The target was a bacterial kinase, possibly a single domain of it, and the binder was a nanobody, numbered sequentially along its chain.

Target sequence: MELILFIGLQASGKSRFFRERFADTHVLVSKDLWPHARRKEARQRRLVTEALMAGRSVVVDNTHPDCEQRSPLITLGHELGARVTGFYFESRLEDCLARNARREGRARVPEVALYATVKRLARPRREEGFDSLYHVRWATEGGFIVEDWKEDTDDGR

Starting nanobody: EVQLVESGGGLVQPGGSLRLSCTTSTSILSFDLMGWYRQAPGKQRELVASISRKGRTNYADSMKGRFTISRDNARNTVFLEMNNLTTEDTAVYYCNAALLLPGDGIEFYWGQGTQVTVSS

Here is the predicted structure of the unmutated complex.
Amino acid sequence: MELILFIGLQASGKSRFFRERFADTHVLVSKDLWPHARRKEARQRRLVTEALMAGRSVVVDNTHPDCEQRSPLITLGHELGARVTGFYFESRLEDCLARNARREGRARVPEVALYATVKRLARPRREEGFDSLYHVRWATEGGFIVEDWKEDTDDGR
Amino acid sequence: EVQLVESGGGLVQPGGSLRLSCTTSTSILSFDLMGWYRQAPGKQRELVASISRKGRTNYADSMKGRFTISRDNARNTVFLEMNNLTTEDTAVYYCNAALLLPGDGIEFYWGQGTQVTVSS
């Protein structure tokens, strides 16, 4: 049983990656599904709790830009007996802005949201409590490339 | 104050059976979810079985139909029947309950645990 956190800017491929890799095996939890909810964080925690206690694996498909956003979910996952996995989606601002501009209707977000998120976006670290971390990027011919996470170890002496 | 008290753990030989009990200080129907978890030395805690307020049950795949969760609402007790035990089942077993509060709040309650040791 696992709890998966997606990490990355809007329009980085998170929702498509979910549909291709996890839709048949994992419950989707996303604040984007409740645009009118007053307490989206509490609802997210409630739905993750219900799924994990029922023995279901979960994907949380949101941006999770920093430790403050990630830590409550990591703690919850471990408390309820899940392995916690992070997928960091390559989040080059220019690429995400271009993809977002091509989105239609409800899927397109204001550009200020991408600028605000990129300012907070920090690379995840295993010390946050992830049992596994992966890096996800678009493949040149389509689809996704998934690689083992490489921690920054330069300058760390 | 909500209290969960486990009992029924002990030493058993491989192939043996045990029944764990979790008694609550309040009605078990006041909780939205109850379950059994276990933690072996050096391992992460894992879900064993759960039961919802409406009585729907779930089991971790690794239990392979050997374990059964049930309840007695009149006695405020949740049970775990464990059959065909192996040394891999050696762990501390915890009772857990979740209460979903108005305004999207959640309260968790954990018992102190009961030791199950499967050894020849």

Every structure and binding outcome described here came from computation, not from experiment.

## Mutant 1: D104E

The first mutation, D104E, lengthened an aspartate in the binder's CDR3 that lay against the target's helical residues A42 and R43 and formed a salt bridge with R46. Predicted affinity was essentially unchanged, and the starting design was retained. The glutamate only grazed R39 and A42, while binder F108 gained contact with target E79, perhaps offsetting the lost bridge.

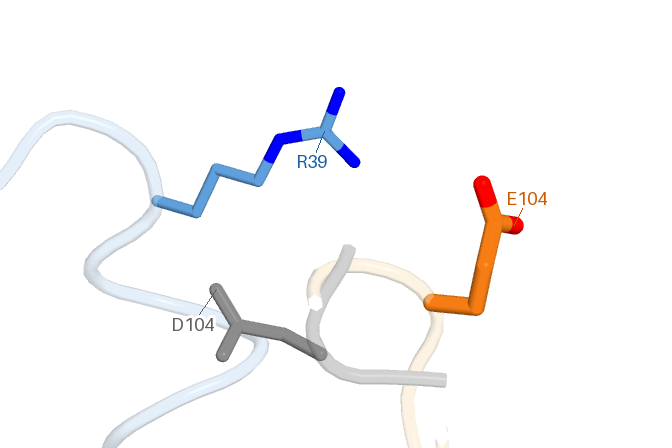
D104E near target R39, with the old binder overlaid on the new pose, the old side chain in gray, the new in orange and the target in blue. These views use one predicted model apiece and draw its polar contacts as dashes; the description keeps to bonds found in a majority of the models.

## Mutant 2: I106V

I106V shortened a CDR3 side chain that rested on the target's R45 and T49. With this mutation, binding was predicted to improve, making this the best design so far. The valine lay against target R46 instead, suggesting that a smaller hydrophobic group fitted this part of the helix better.

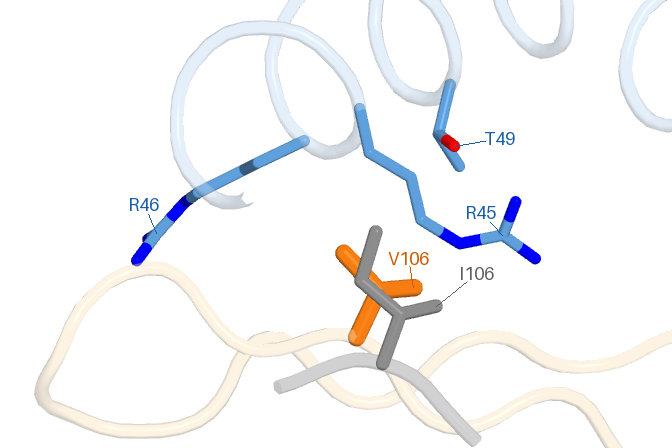
I106V beside target R45, R46 and T49.

## Mutant 3: L100Y and F108W

L100Y and F108W enlarged two CDR3 residues: L100 had touched the target's R46 and E50, and F108 its T49, L76 and L80. The computed verdict was strongly detrimental, and the pair was dropped. The binder shifted, leaving Y100 on target R46 and W108 on target R45 and L76. Binder N58 lost its hydrogen bond to A54, and W110 lost hold of E79. Crowding was a plausible cause, though this mutant could not separate the two mutations.

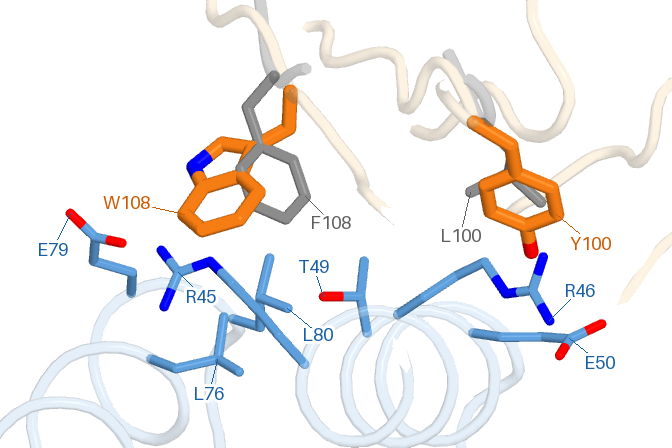
L100Y and F108W with target R45, R46, T49, E50, L76, E79 and L80.

## Mutant 4: L33M

L33M replaced a CDR1 leucine that contacted the target's E50 and M53. Its modelled binding was stronger than that of the best design so far, and it was carried forward. The methionine touched only M53, and binder N58 lost its hydrogen bond to A54. A flexible side chain may have settled better against M53, but the contacts alone did not explain the gain.

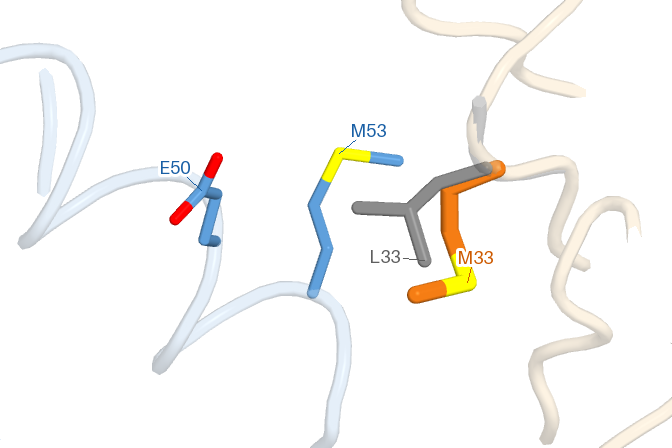
L33M beside target E50 and M53.

## Mutant 5: D104G

D104G removed a side chain that by now lay along the target's A42, R43 and R46, forming salt bridges with both arginines. Predicted affinity fell, and the aspartate was kept. Glycine scarcely reached A42, and contacts from binder Q44 to target D131 and from V106 to R46 disappeared. Having no side chain here probably left the helix uncovered and the loop looser.

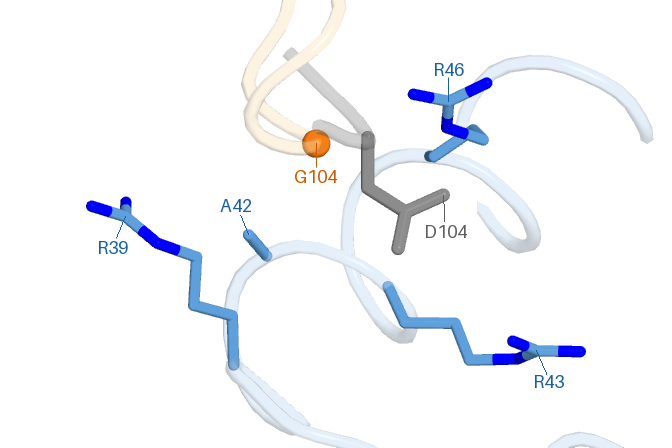
D104G with target R39, A42, R43 and R46.

## Mutant 6: F108N

F108N put a small amide in place of the CDR3 ring that covered the target's T49, M53, L76 and L80. Once it was introduced, binding was predicted to weaken greatly, and the mutant was discarded. No reliable binding arrangement emerged. This largely nonpolar patch probably needed a hydrophobic partner, since burying an amide without hydrogen bonds is costly.

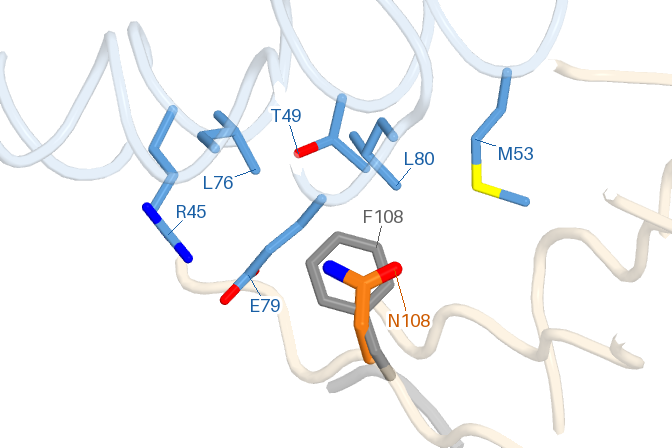
F108N with target R45, T49, M53, L76, E79 and L80.

## Mutant 7: L99R and G105E

L99R and G105E placed charges at two CDR3 positions that had made no consistent contact with the target. The pair was computed to be beneficial, and both were carried forward. E105 formed a salt bridge with R39 in a target loop, R99 still had no stable partner, and binder N58 regained its hydrogen bond to A54. The new bridge offered a likely explanation, but neither mutation was tested alone.

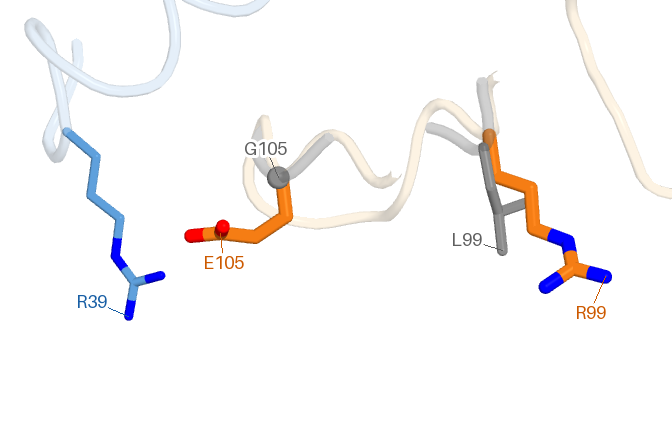
L99R and G105E, with target R39.

## Mutant 8: D104G and F108D

D104G removed the binder's salt bridges to target R43 and R46, while F108D replaced a ring then resting on target E79. Modelled binding was far weaker than that of the best design so far, and neither mutation was kept. The complex could not be modelled with confidence. Each position had already responded badly to a small replacement, and an aspartate near E79 may have added charge repulsion.

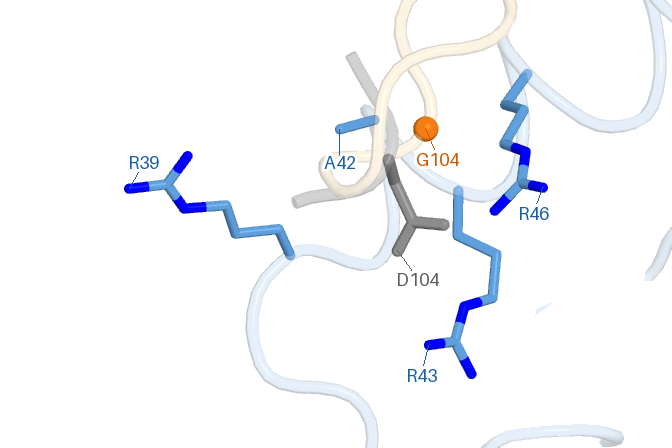
D104G with target R39, A42, R43 and R46, the mutant overlaid on the earlier design's pose.

## Mutant 9: N58G and D104N

N58G removed a CDR2 side chain that touched target A54 and hydrogen-bonded to its backbone, and D104N neutralized the aspartate paired with target R43 and R46. Predicted affinity was reduced, so both were rejected. G58 hardly met A54, while N104 still lay on A42, R43 and R46 without salt bridges. Either loss could have mattered, as nothing new compensated for them.

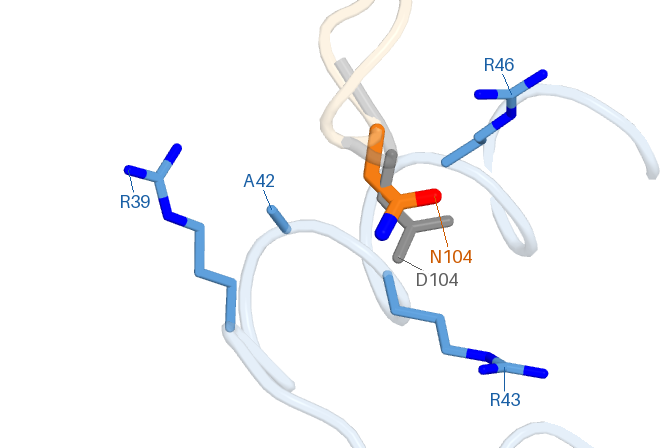
D104N with target R39, A42, R43 and R46.

## Mutant 10: L100Y

L100Y, this time alone, replaced the leucine lying on the target's R46 and E50. Binding was expected to improve, and this became the best design so far. The tyrosine kept both partners, the backbone of binder L101 gained a hydrogen bond to R46, and F108 reached M53. Binder N58 lost its hydrogen bond, and D104 left R46. The broad ring may have covered the long charged side chains better. The result pointed to F108W as the problem in mutant 3, although the background had since changed.

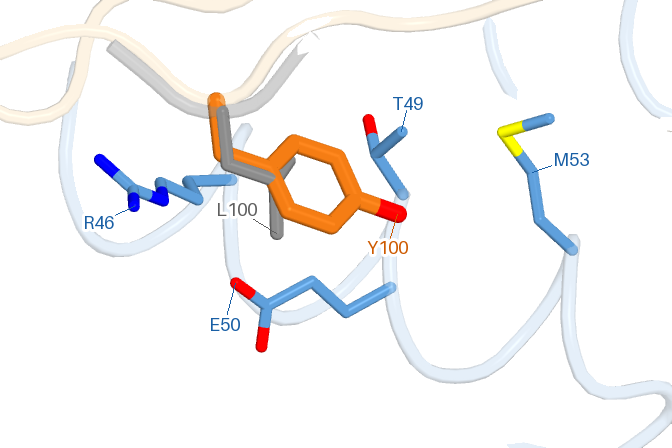
L100Y with target R46, T49, E50 and M53.

## Mutant 11: Y100V and L101D

Y100V shrank the residue spanning target R46 and E50, and L101D altered its neighbour, whose backbone bonded to R46. The prediction was strongly unfavorable, and both were discarded. V100 reached only R46, D101 had no lasting contact, and binder F108 left M53, although D104 returned to R46. Reduced coverage of the helix or a disturbed loop could have been responsible.

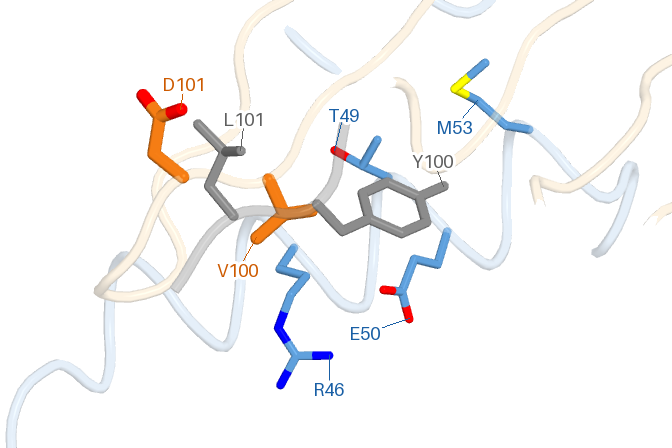
Y100V and L101D with target R46, T49, E50 and M53.

## Mutant 12: M34I

M34I changed a CDR1 residue with no regular target contact. Its modelled binding was on par with that of the best design so far, which stayed in place. The isoleucine also made no regular contact, consistent with a conservative change outside the interface.

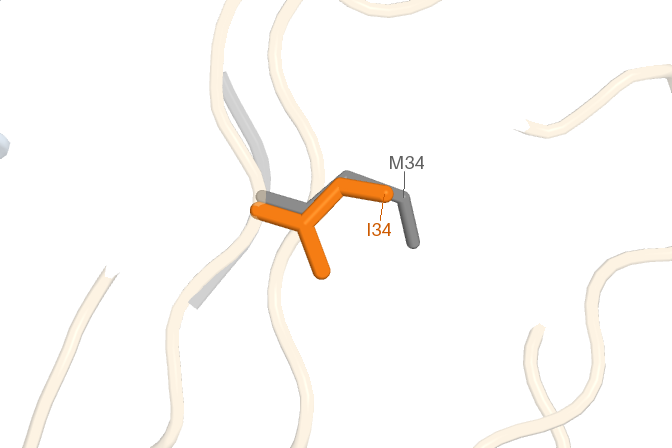
M34I, with no target residue close enough to be drawn.

## Mutant 13: N58V

N58V replaced the CDR2 asparagine, which still touched target A54 but no longer hydrogen-bonded to it. Predicted affinity stayed about the same, and N58 was retained. Valine also rested on A54, suggesting that simple contact sufficed here.

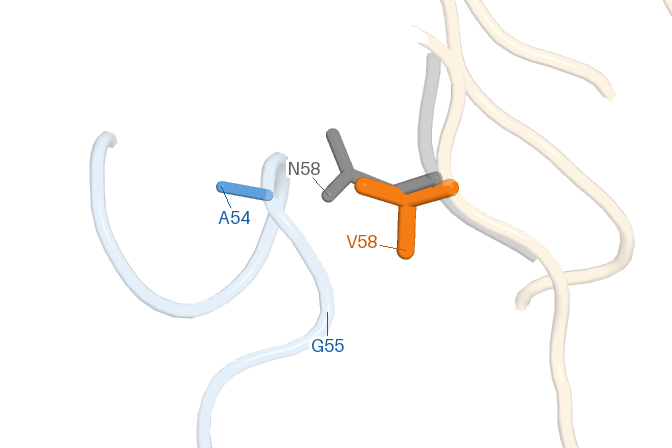
N58V beside target A54 and G55.

## Mutant 14: D104W and F108L

D104W replaced the aspartate that touched target A42 and formed a salt bridge with R43, while F108L shrank the ring covering target T49, M53, L76 and L80. With both introduced, binding was predicted to strengthen, and they were carried forward. W104 spread across the target's A42, R43, R46 and L47, and L108 kept only M53. An indole can stack against arginines, so broader packing may have outweighed the lost bridge, while leucine kept position 108 hydrophobic. Neither mutation could be credited separately.

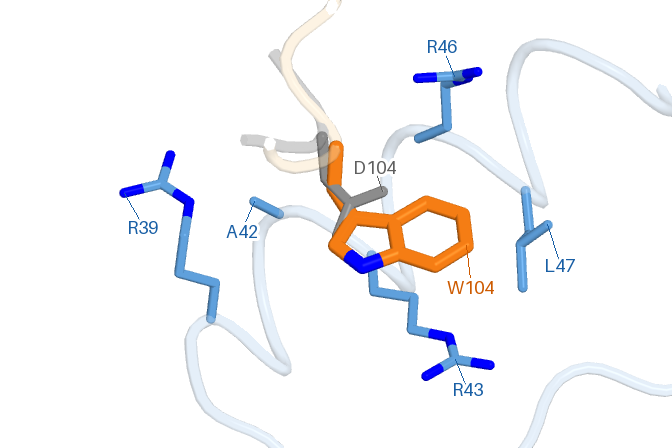
D104W with target R39, A42, R43, R46 and L47.

## Mutant 15: N96L

N96L changed a residue at the base of CDR3 that only brushed the target's M53 and L80. It was computed to make little difference and was not adopted. L96 packed against M53, but binder L108 lost that contact and M33 lost A54, so the mutation seemed to trade contacts without a net gain.

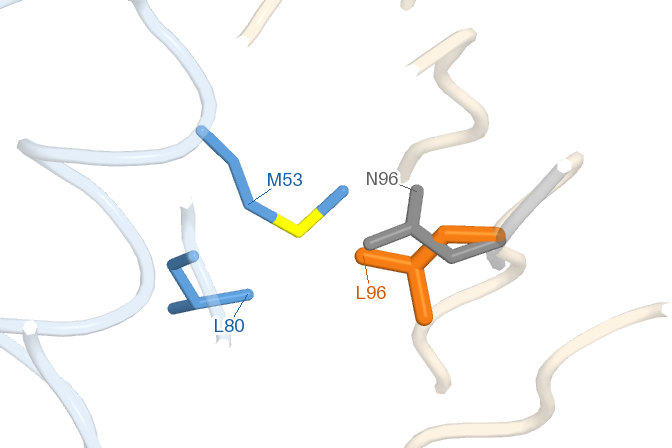
N96L beside target M53 and L80.

## The final design

Mutant 14 was the best design overall, with a confidently modelled interface and predicted binding far stronger than at the start. It carried L33M, L99R, L100Y, D104W, G105E, I106V and F108L.

Final sequence: EVQLVESGGGLVQPGGSLRLSCTTSTSILSFDMMGWYRQAPGKQRELVASISRKGRTNYADSMKGRFTISRDNARNTVFLEMNNLTTEDTAVYYCNAARYLPGWEVELYWGQGTQVTVSS

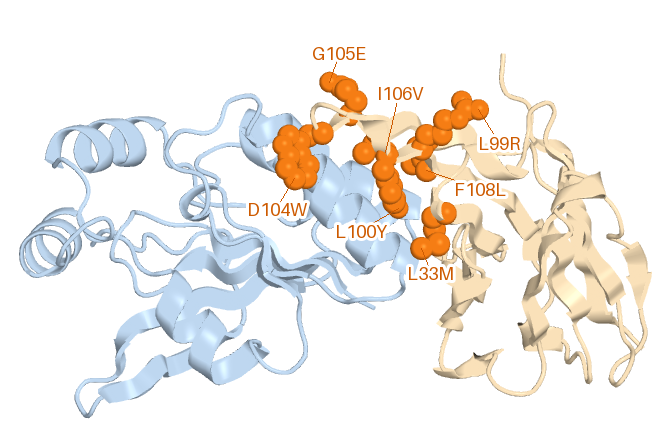
The final complex, with the target in pale blue, the binder in pale orange and the side chains that differ from the start as orange spheres.

The predictions favored a binder that covered the target helix from A42 to A54. Along its arginine-rich stretch, they favored tyrosine at binder position 100, a compact valine at 106 and a substantial side chain at 104, where aspartate or glutamate served and tryptophan did better in combination with F108L. An acid at 105 paired with target R39. Around target M53, they favored methionine at 33 and a moderately sized hydrophobe, phenylalanine or leucine, at 108. Binder S50 bonded to the backbone of M53, while framework residues Y37, R45 and W110 held the target's E79 and L80, although none of these was varied.

Binder positions 34, 58 and 96 tolerated the hydrophobic replacements tried, without predicted benefit. The predictions argued against glycine at 104 and asparagine at 108. On the weaker evidence of paired mutations, they also disfavored aspartate or tryptophan at 108, N58G with D104N, and valine at 100 beside aspartate at 101.